# Shaping a nanobody against YqeC

Our starting design was a 115-residue nanobody that sat with all three CDR loops against a mostly helical face of its target, the putative selenium-dependent hydroxylase accessory protein YqeC from Spirochaetales. Every structure and binding effect here was computed, not measured.

The target: MATLIESLQKHFSGNESCICITGSGGKTTALIQLSEAYAALQKRVLVSTTTKVRHPEDRDYHCDHYFWDEAVFSYPCKKGERVFYAKRGPIKAEAPPLEDLERLKEYYDVLILEADGARGRGLKLHSGKDPVVPSFTTATLAIASFSLFGQSLSEHCFGCESLDDRLIDEETYSLLLTHPEGMQKRMKGVCAILFNQAERTDRTKIENIRTQFPNLPLFFGSLEQNVLIERNII

The starting nanobody: QVQLVESGGALVQPGGSLRLSCAASGFPSNAWTARWYRQAPGKEREWVAGMTSSGELTSYEDSVKGRFTISRDDARNTVYLQMNSLKPEDTAVYYCNVFFLSRYWGQGTQVTVSS

Modelled complex:
């Protein structure tokens, strides 16, 4: 019986050298769980970001080592370790130069990058330059919360402020999947689209979205419980 | 409350077998990865085997491949290390390591391979 994280690993198989996590509604949790799943198989794993993320002191990544400068290039990462690398900003951890991340691909088996900010919201429409998905990305995981039906879109969707008085429904998720600024923006490599917290939602809604988009690599599950509920086979 | 309880360590003759157990409580089933480490006297702790949360993907240190098998029983929330063809150099304290959002260690169980 495959878990959510193992199902994603199998889906990415052979293409996990640089995985970007975009969207909202569980990115850091997915990053932690996915990075450990590779490390448990004795991969050398780099955990980093292309955006601003909370300092590890404020949101623990549970990595074995933390680097904030060029010392990361001198550390001989051991198999089974997870190493965090970012630049230390005054309020948040900041993205290192993309050139550093590209160079680190030669020192690590798997890079996992948080590539999007969502300010704690469960849904997102992008704008401008985000998500920042580097050219060397080999796989992309886009996430949105699937537990928000019936709730206010303007309260729960980052970047949706102009869409007042709309309640989240199945059309909301169809919009997120199809909109140019939605979940598919800048996906690169082998792609997966995860609707997280799906255990809290009626199975008929899962089936309706899944069958409307049979050719998208949809996963419905729970990061917290590491459970796969449903997926499209592509 | 997360708790890891290791058992099964013993004195065994070369060529013998042992099965170590690590009972993990306080975790959701299928949500945690598991590893075994060992530490011989005067040496640093070293990784022995690892397993993903489903148990379908495993990995082993080269010196134990073919002799050791990591497995899990989700109904009992327990991970095992079956050790066959034991050698004196396998003598060590063996530690269970479990990860679910954080890393947890057991207390260790002593394995001694000696005639």
């Amino acid at each position: 019986m495959a878990t959510l994280i193992e199902s994603l690993q199998k889906h990415f198989s052979g293409n996990e050298s640089c995985i970007c996590i975009t969207g909202s509604g569980g990115k850091t949790t997915a990053l932690i769980q996915l990075s450990e799943a590779y490390a448990a198989l004795q991969k050398r794993v780099l955990v980093s970001t292309t955006t601003k993320v909370r300092h590890p002191e404020d949101r623990d990544y549970h990595c074995d080592h933390y680097f904030w400068d060029e010392a990361v290039f001198s550390y001989p990462c051991k198999k089974g370790e997870r190493v965090f690398y970012a630049k230390r900003g005054p309020i948040k951890a900041e993205a290192p130069p993309l050139e550093d991340l590209e160079r680190l691909k030669e020192y690590y088996d798997v890079l996992i990058l948080e590539a999007d900010g969502a300010r704690g919201r469960g849904l997102k429409l992008h704008s401008g330059k985000d998500p920042v998905v580097p050219s060397f990305t080999t796989a992309t995981l886009a996430i949105a919360s699937f537990s928000l039906f019936g709730q206010s879109l303007s309260e729960h969707c980052f970047g949706c402020e102009s869409l007042d008085d709309r309640l989240i429904d199945e059309e909301t998720y169809s919009l997120l999947l199809t909109h140019p600024e939605g979940m598919q923006k800048r996906m690169k490599g082998v792609c997966a689209i995860l609707f997280n917290q799906a255990e809290r939602t009626d199975r008929t809604k899962i089936e309706n979205i899944r069958t409307q988009f049979p050719n998208l690599p949809l996963f419905f599950g729970s990061l917290e419980q590491n459970v796969l509920i449903e997926r499209n086979i592509i | 409350q997360v708790q890891l309880v290791e058992s099964g360590g013993a004195l065994v003759q070369p060529g013998g077998s042992l099965r170590l157990s690590c009972a993990a409580s306080g975790f959701p089933s299928n949500a945690w990865t598991a590893r075994w480490y060992r530490q011989a006297p005067g040496k640093e702790r070293e990784w022995v085997a690892g397993m993903t949360s489903s148990g379908e993907l495993t990995s082993y240190e080269d010196s134990v491949k073919g002799r050791f098998t990591i497995s899990r029983d989700d109904a009992r929330n327990t991970v095992y290390l079956q050790m066959n063809s034991l050698k004196p150099e396998d003598t060590a304290v063996y530690y269970c390591n479990v990860f679910f959002l954080s890393r947890y260690w057991g207390q260790g169980t002593q394995v001694t391979v000696s005639s």

Numbering runs sequentially along each chain rather than by an antibody scheme. The target's Glu36 lay at the centre, met by the binder's Thr33, Arg35, Phe99 and Arg103. On one side, CDR2 covered the target's Leu41 and reached its Glu6 and Lys10. On the other, CDR3 reached the target's His62 and Asp64.

Each variant was built on the best design so far, the reference, and compared with it.

## 1. Position 101

The first variant put glutamate in place of Leu101 in CDR3. The leucine rested against the target's Gln33 and made a backbone hydrogen bond to its His62.

The binder's predicted hold on the target was weaker, so the starting design remained the reference. No reliable pose emerged, though trading a nonpolar contact for a charge may have been costly in this setting.

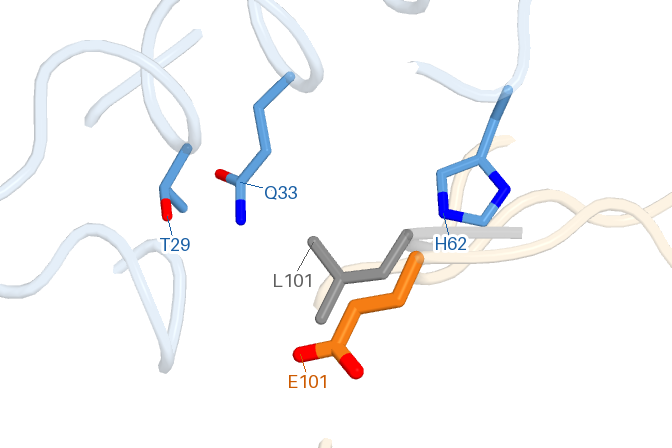
Glutamate in place of Leu101 near the target's Gln33 and His62, with the old side chain gray, the new one orange and target residues blue. In every panel, a dashed line is a polar contact in that particular model; only those that persist from model to model count as bonds in the text.

## 2. Positions 33 and 102

Next came valine in place of Thr33 and histidine in place of Ser102. The threonine hydrogen-bonded to the target's Glu36 and touched its Ala40, while the serine only grazed its His62.

The modelled bond with the target was weaker than in the reference, and the pose was uncertain. Valine has threonine's shape without its hydroxyl, so a lost hydrogen bond is plausible, but either swap could have been responsible.

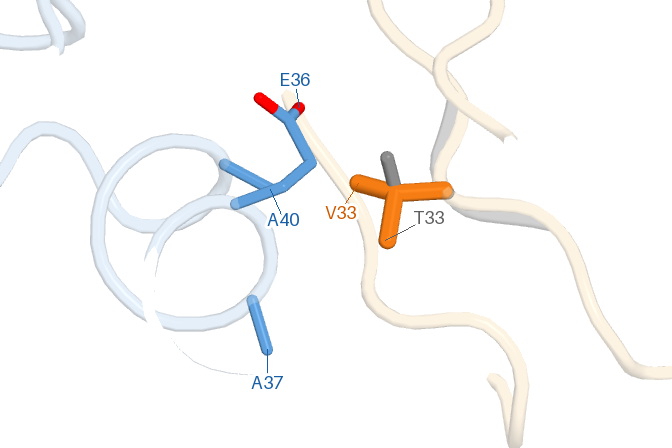
Valine in place of Thr33, laid onto the reference pose beside the target's Glu36, Ala37 and Ala40.

## 3. Positions 31 and 35

This variant carried valine in place of Ala31 and histidine in place of Arg35, both in CDR1. The alanine brushed the target's Gln225 and Asn226. The arginine formed a salt bridge with the target's Glu36, touched its Ala39 and hydrogen-bonded to its Gly80 backbone.

The predicted outcome was a loss of affinity, with no dependable pose. Histidine, shorter and mostly neutral, probably could not replace that salt bridge, although the valine may also have mattered.

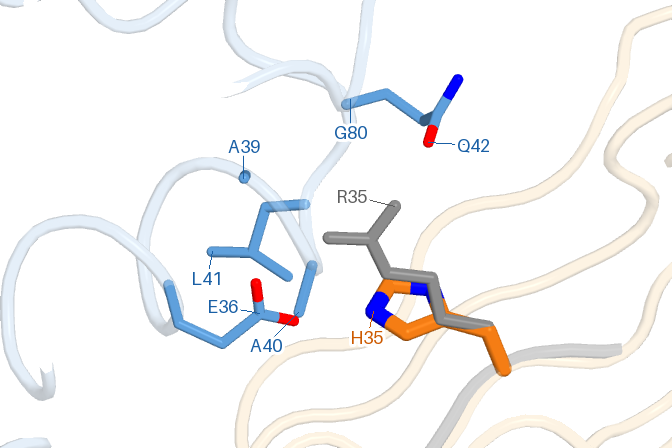
Histidine in place of Arg35, laid onto the reference pose near the target's Glu36, Ala39 and Gly80.

## 4. Position 32

Here the swap was leucine in place of Trp32, a CDR1 residue with no consistent target contact.

Its computed effect was to improve binding, and this variant became the reference. The leucine settled against the target's Gln33 and Glu36, suggesting that a smaller side chain fitted this helix better. Meanwhile, the binder's Trp47 lost a hydrogen bond to the target's Gln42, and Phe99 lost contact with the target's Arg82.

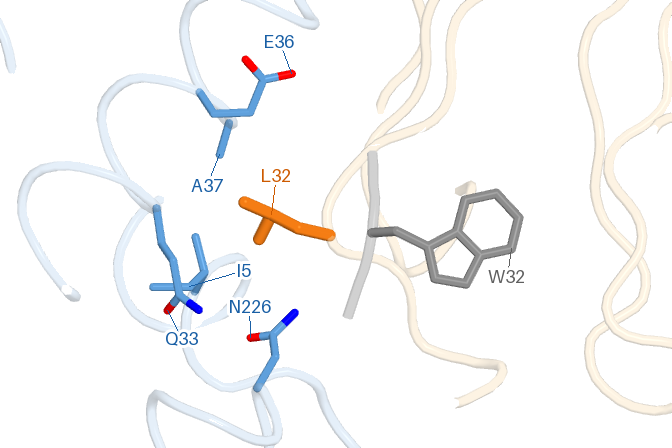
Leucine in place of Trp32, with the target's Ile5, Gln33 and Glu36.

## 5. Position 30

Nearby, serine went in place of Asn30, which lightly touched the target's Gln225, Asn226 and Val227.

Predicted binding worsened sharply, and the binder could not be placed with confidence. Such faint contacts did not explain so large a loss.

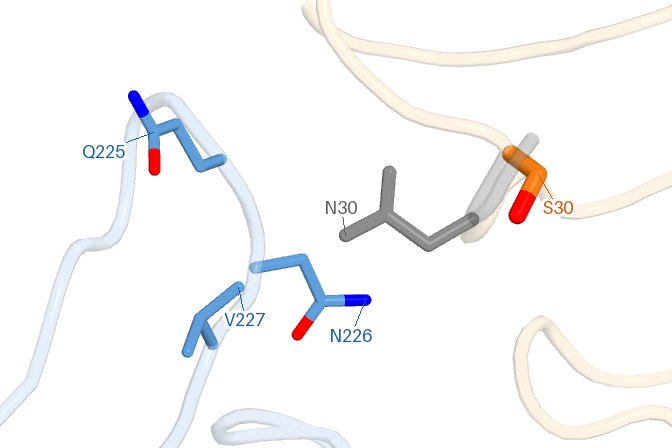
Serine in place of Asn30, beside the target's Gln225, Asn226 and Val227.

## 6. Position 101

Glutamate in place of Leu101 came up again, now with Leu32 in the binder. In this reference, Leu101 made just its backbone hydrogen bond to the target's His62.

The binder's predicted hold was far stronger, and Glu101 joined Leu32 in the reference. The backbone bond persisted, and a salt bridge appeared between the binder's framework Glu44 and the target's Lys78. Local contacts did not explain the gain, but notice that one swap had opposite effects in two designs differing only at position 32.

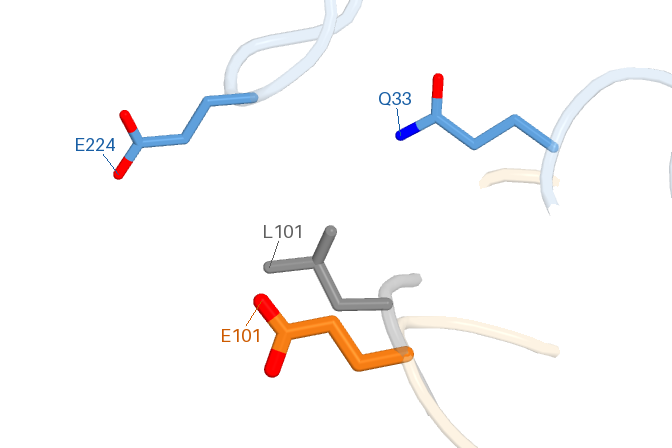
Glutamate in place of Leu101, with the target's Gln33 and Glu224.

## 7. Position 99

The next swap was isoleucine in place of Phe99, whose ring lay against the target's Ile32, Glu36 and His62.

The modelled association was far weaker than in the reference, with no trustworthy pose. A shorter, branched side chain probably could not span the surface that the flat ring had covered.

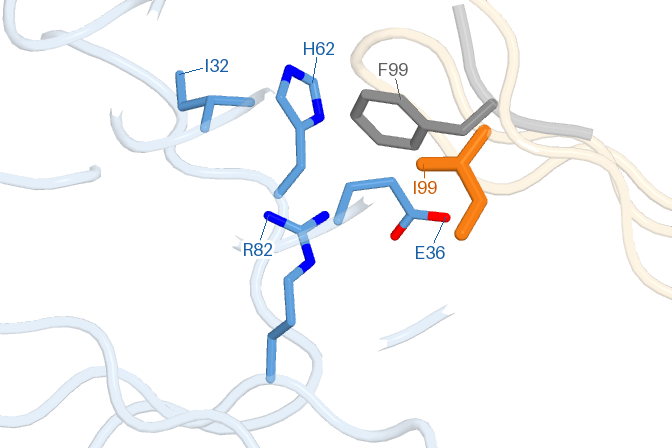
Isoleucine in place of Phe99, laid onto the reference pose among the target's Ile32, Glu36, His62 and Arg82.

## 8. Positions 54 and 57

In CDR2, phenylalanine went in place of Ser54 and valine in place of Leu57. The serine hydrogen-bonded to the target's Glu6 through both backbone and side chain, and the leucine touched the target's Glu6, Gln9 and Leu41.

The prediction was a large loss of affinity, and the pose was unresolved. A lost hydroxyl, an added ring or valine's shorter reach could each have contributed.

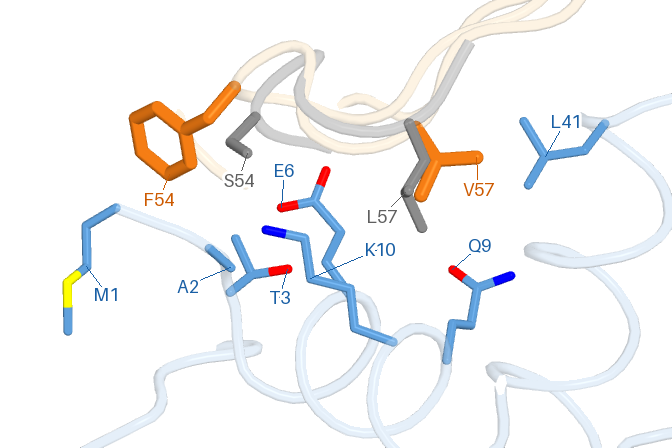
Phenylalanine in place of Ser54 and valine in place of Leu57, laid onto the reference pose near the target's Glu6, Gln9 and Leu41.

## 9. Position 33

This variant had serine in place of Thr33, which hydrogen-bonded to the target's Glu36 and nestled against that residue and Ala40.

The swap greatly reduced computed binding and left no reliable pose. Serine keeps the hydroxyl but lacks the methyl group, so the hydroxyl alone seemed insufficient. Threonine may be needed for both packing and hydrogen bonding, which would also fit the earlier valine variant.

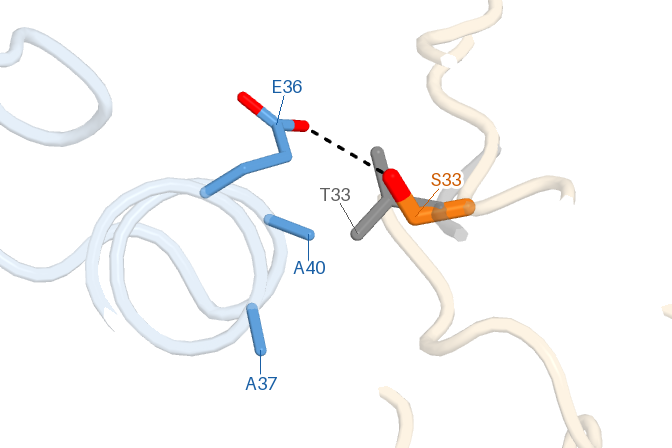
Serine in place of Thr33, beside the target's Glu36, Ala37 and Ala40.

## 10. Positions 53 and 56

Then came tyrosine in place of Ser53 and methionine in place of Glu56. The serine hydrogen-bonded to the target's Thr3 and Asn226 and, through its backbone, to Glu6. The glutamate contacted the target's Ala2 and formed a salt bridge with its Lys10, but sat near the like-charged Glu6.

Predicted binding improved, and both swaps entered the reference. The tyrosine lay across the target's Thr3, Ile5, Gln33 and Ala37, kept the bond to Glu6 and added one to the Gln33 backbone. The methionine rested on the target's Ala2, Glu6 and Lys10. Elsewhere in the binder, Thr52, Phe99 and Glu101 gained contacts while Leu32 lost its packing. Better filling or less charge repulsion could have been the reason.

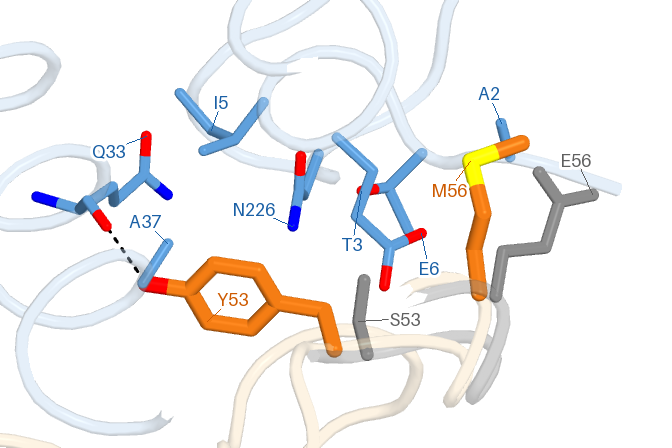
Tyrosine in place of Ser53 and methionine in place of Glu56, with the target's Ala2, Thr3, Ile5, Glu6, Gln33 and Ala37.

## 11. Position 53

Now serine went back in place of Tyr53, removing the ring that lay between the target's Ile5 and Ala37, while the binder's Met56 stayed.

The predicted hold was far weaker, so tyrosine was retained. Serine recovered its hydrogen bonds to the target's Thr3 and Asn226, but the binder's Thr52 and Glu101 lost packing contacts, and Arg103 lost its salt bridge to the target's Asp64. This isolated the tyrosine as important, perhaps for seating the wider interface, and left any benefit of methionine unproven.

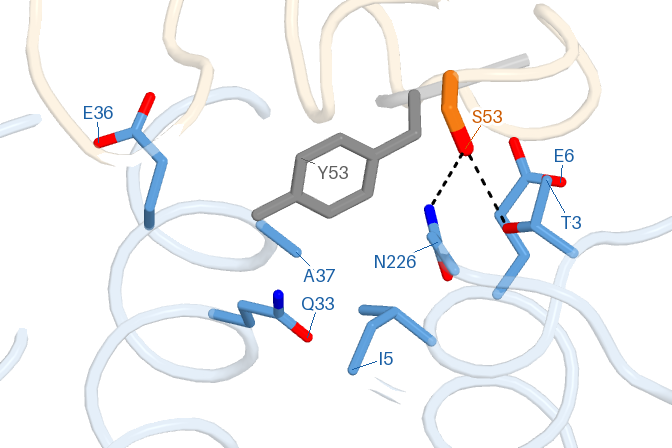
Serine in place of Tyr53, with the target's Thr3, Ile5, Glu6, Ala37 and Asn226.

## 12. Positions 35 and 103

This variant paired glutamine in place of Arg35 with serine in place of Arg103. Both arginines formed salt bridges with the target's Glu36, and Arg103 made another with its Asp64.

The modelled bond with the target was much weaker than in the reference, and no clear pose emerged. Removing both positive charges probably left that acidic patch without partners, though the two swaps' effects could not be separated.

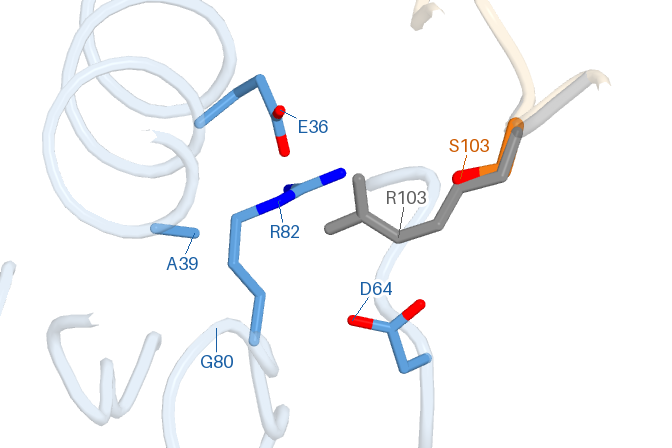
Serine in place of Arg103, laid onto the reference pose near the target's Glu36, Asp64 and Arg82.

## 13. Position 50

Next was methionine in place of Gly50, which skimmed the target's Ala40 and Leu41.

The predicted outcome was a steep drop in affinity. The pose was uncertain, but a reasonable inference is that a long side chain had no room here.

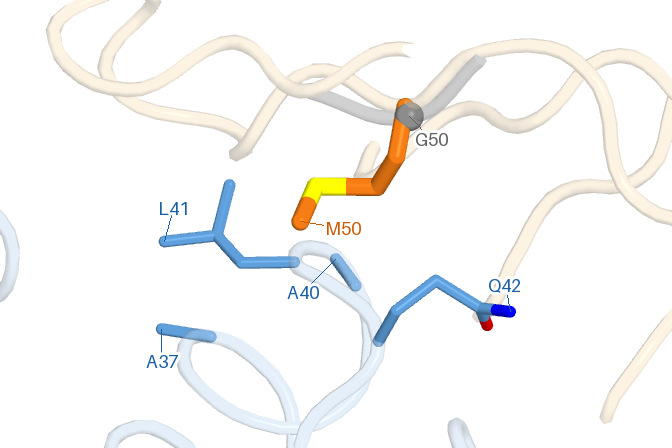
Methionine in place of Gly50, laid onto the reference pose by the target's Ala40 and Leu41.

## 14. Position 101

Here methionine went in place of Glu101, which leaned on the target's His62 and made a backbone hydrogen bond to it.

The effect was to cut computed binding substantially. The backbone bond survived, but the pose shifted, and the binder's Thr52 and Tyr53 lost contacts over in CDR2. With Leu32 present, glutamate had now outperformed two nonpolar residues, perhaps by influencing how the whole binder sat.

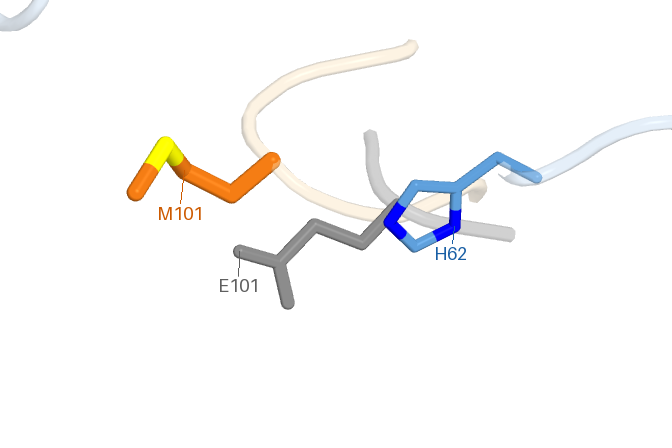
Methionine in place of Glu101, beside the target's His62.

## 15. Position 57

This swap put tryptophan in place of Leu57, which sat against the target's Gln9 and Leu41.

Predicted binding worsened greatly. Tryptophan kept both contacts and added the target's Glu6 and Lys10. The binder's Tyr53 and Phe99 also gained contacts, while Glu101 stopped packing against the target's His62. These changes did not readily explain the loss, a reminder that touching more need not mean fitting better.

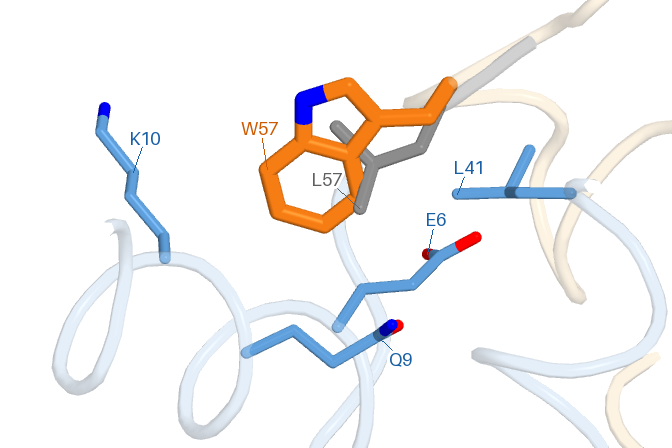
Tryptophan in place of Leu57, with the target's Glu6, Gln9, Lys10 and Leu41.

## 16. Positions 58 and 59

Isoleucine went in place of Thr58 and phenylalanine in place of Ser59. The threonine scarcely reached the target's Leu41, while the serine sat against it.

The binder's predicted hold was much weaker, with no settled pose. The ring may have crowded that leucine, but neither swap was tested alone.

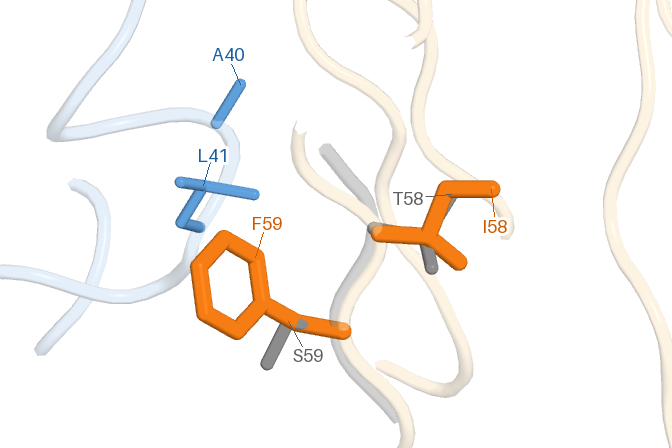
Isoleucine in place of Thr58 and phenylalanine in place of Ser59, laid onto the reference pose by the target's Ala40 and Leu41.

## 17. Positions 50 and 59

This variant combined tyrosine in place of Gly50 with aspartate in place of Ser59. The glycine just met the target's Ala40 and Leu41, and the serine rested on that same leucine.

The modelled association was far weaker than in the reference, and the binder had no convincing placement. Bulk at position 50 or a charge beside a nonpolar patch could have been the cause.

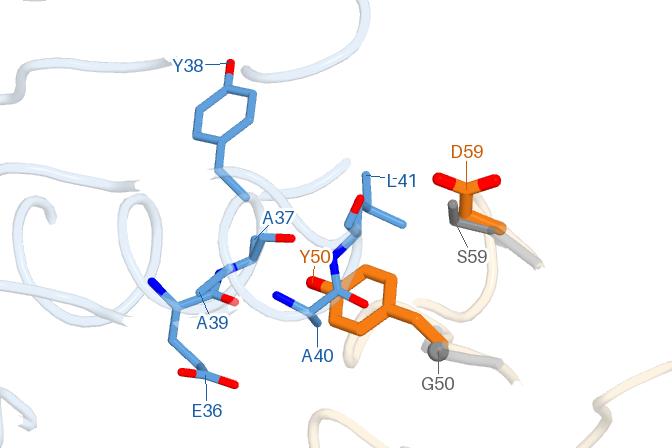
Tyrosine in place of Gly50 and aspartate in place of Ser59, laid onto the reference pose near the target's Ala37, Ala40 and Leu41.

## What this target wants

The best design was variant 10, carrying Leu32, Tyr53, Met56 and Glu101. It was predicted to bind far better than the start, with a confidently modelled interface.

Its sequence: QVQLVESGGALVQPGGSLRLSCAASGFPSNALTARWYRQAPGKEREWVAGMTYSGMLTSYEDSVKGRFTISRDDARNTVYLQMNSLKPEDTAVYYCNVFFESRYWGQGTQVTVSS

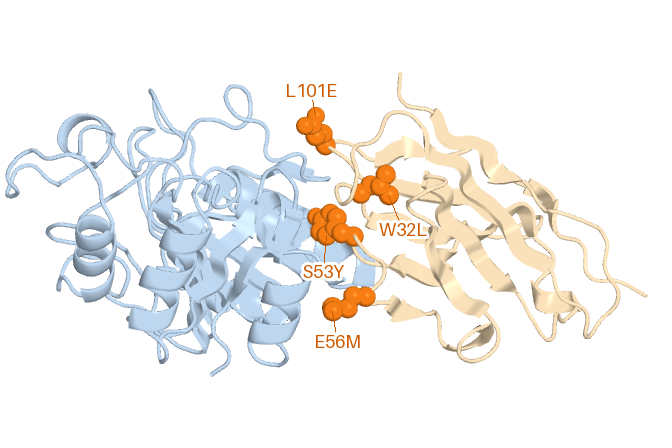
The whole final complex, with the target pale blue, the binder pale orange and the side chains that differ from the start as orange spheres.

The predictions favored surrounding the target's Glu36 with threonine at binder position 33, an aromatic ring at 99 and arginines at 35 and 103, although the arginines were only changed in paired swaps. In CDR2, they favored tyrosine at 53 spanning two target helices, alongside small hydrogen-bonding residues facing the target's Glu6. Around the target's Leu41, they preferred the binder's compact Gly50, Leu57 and Ser59. They also favored Asn30 and Leu32 in the binder, and Glu101 only once Leu32 was present.

They argued against adding bulk near the target's Leu41, trimming the binder's Thr33, Tyr53 or Phe99, and withdrawing positive charge from the target's acidic patch.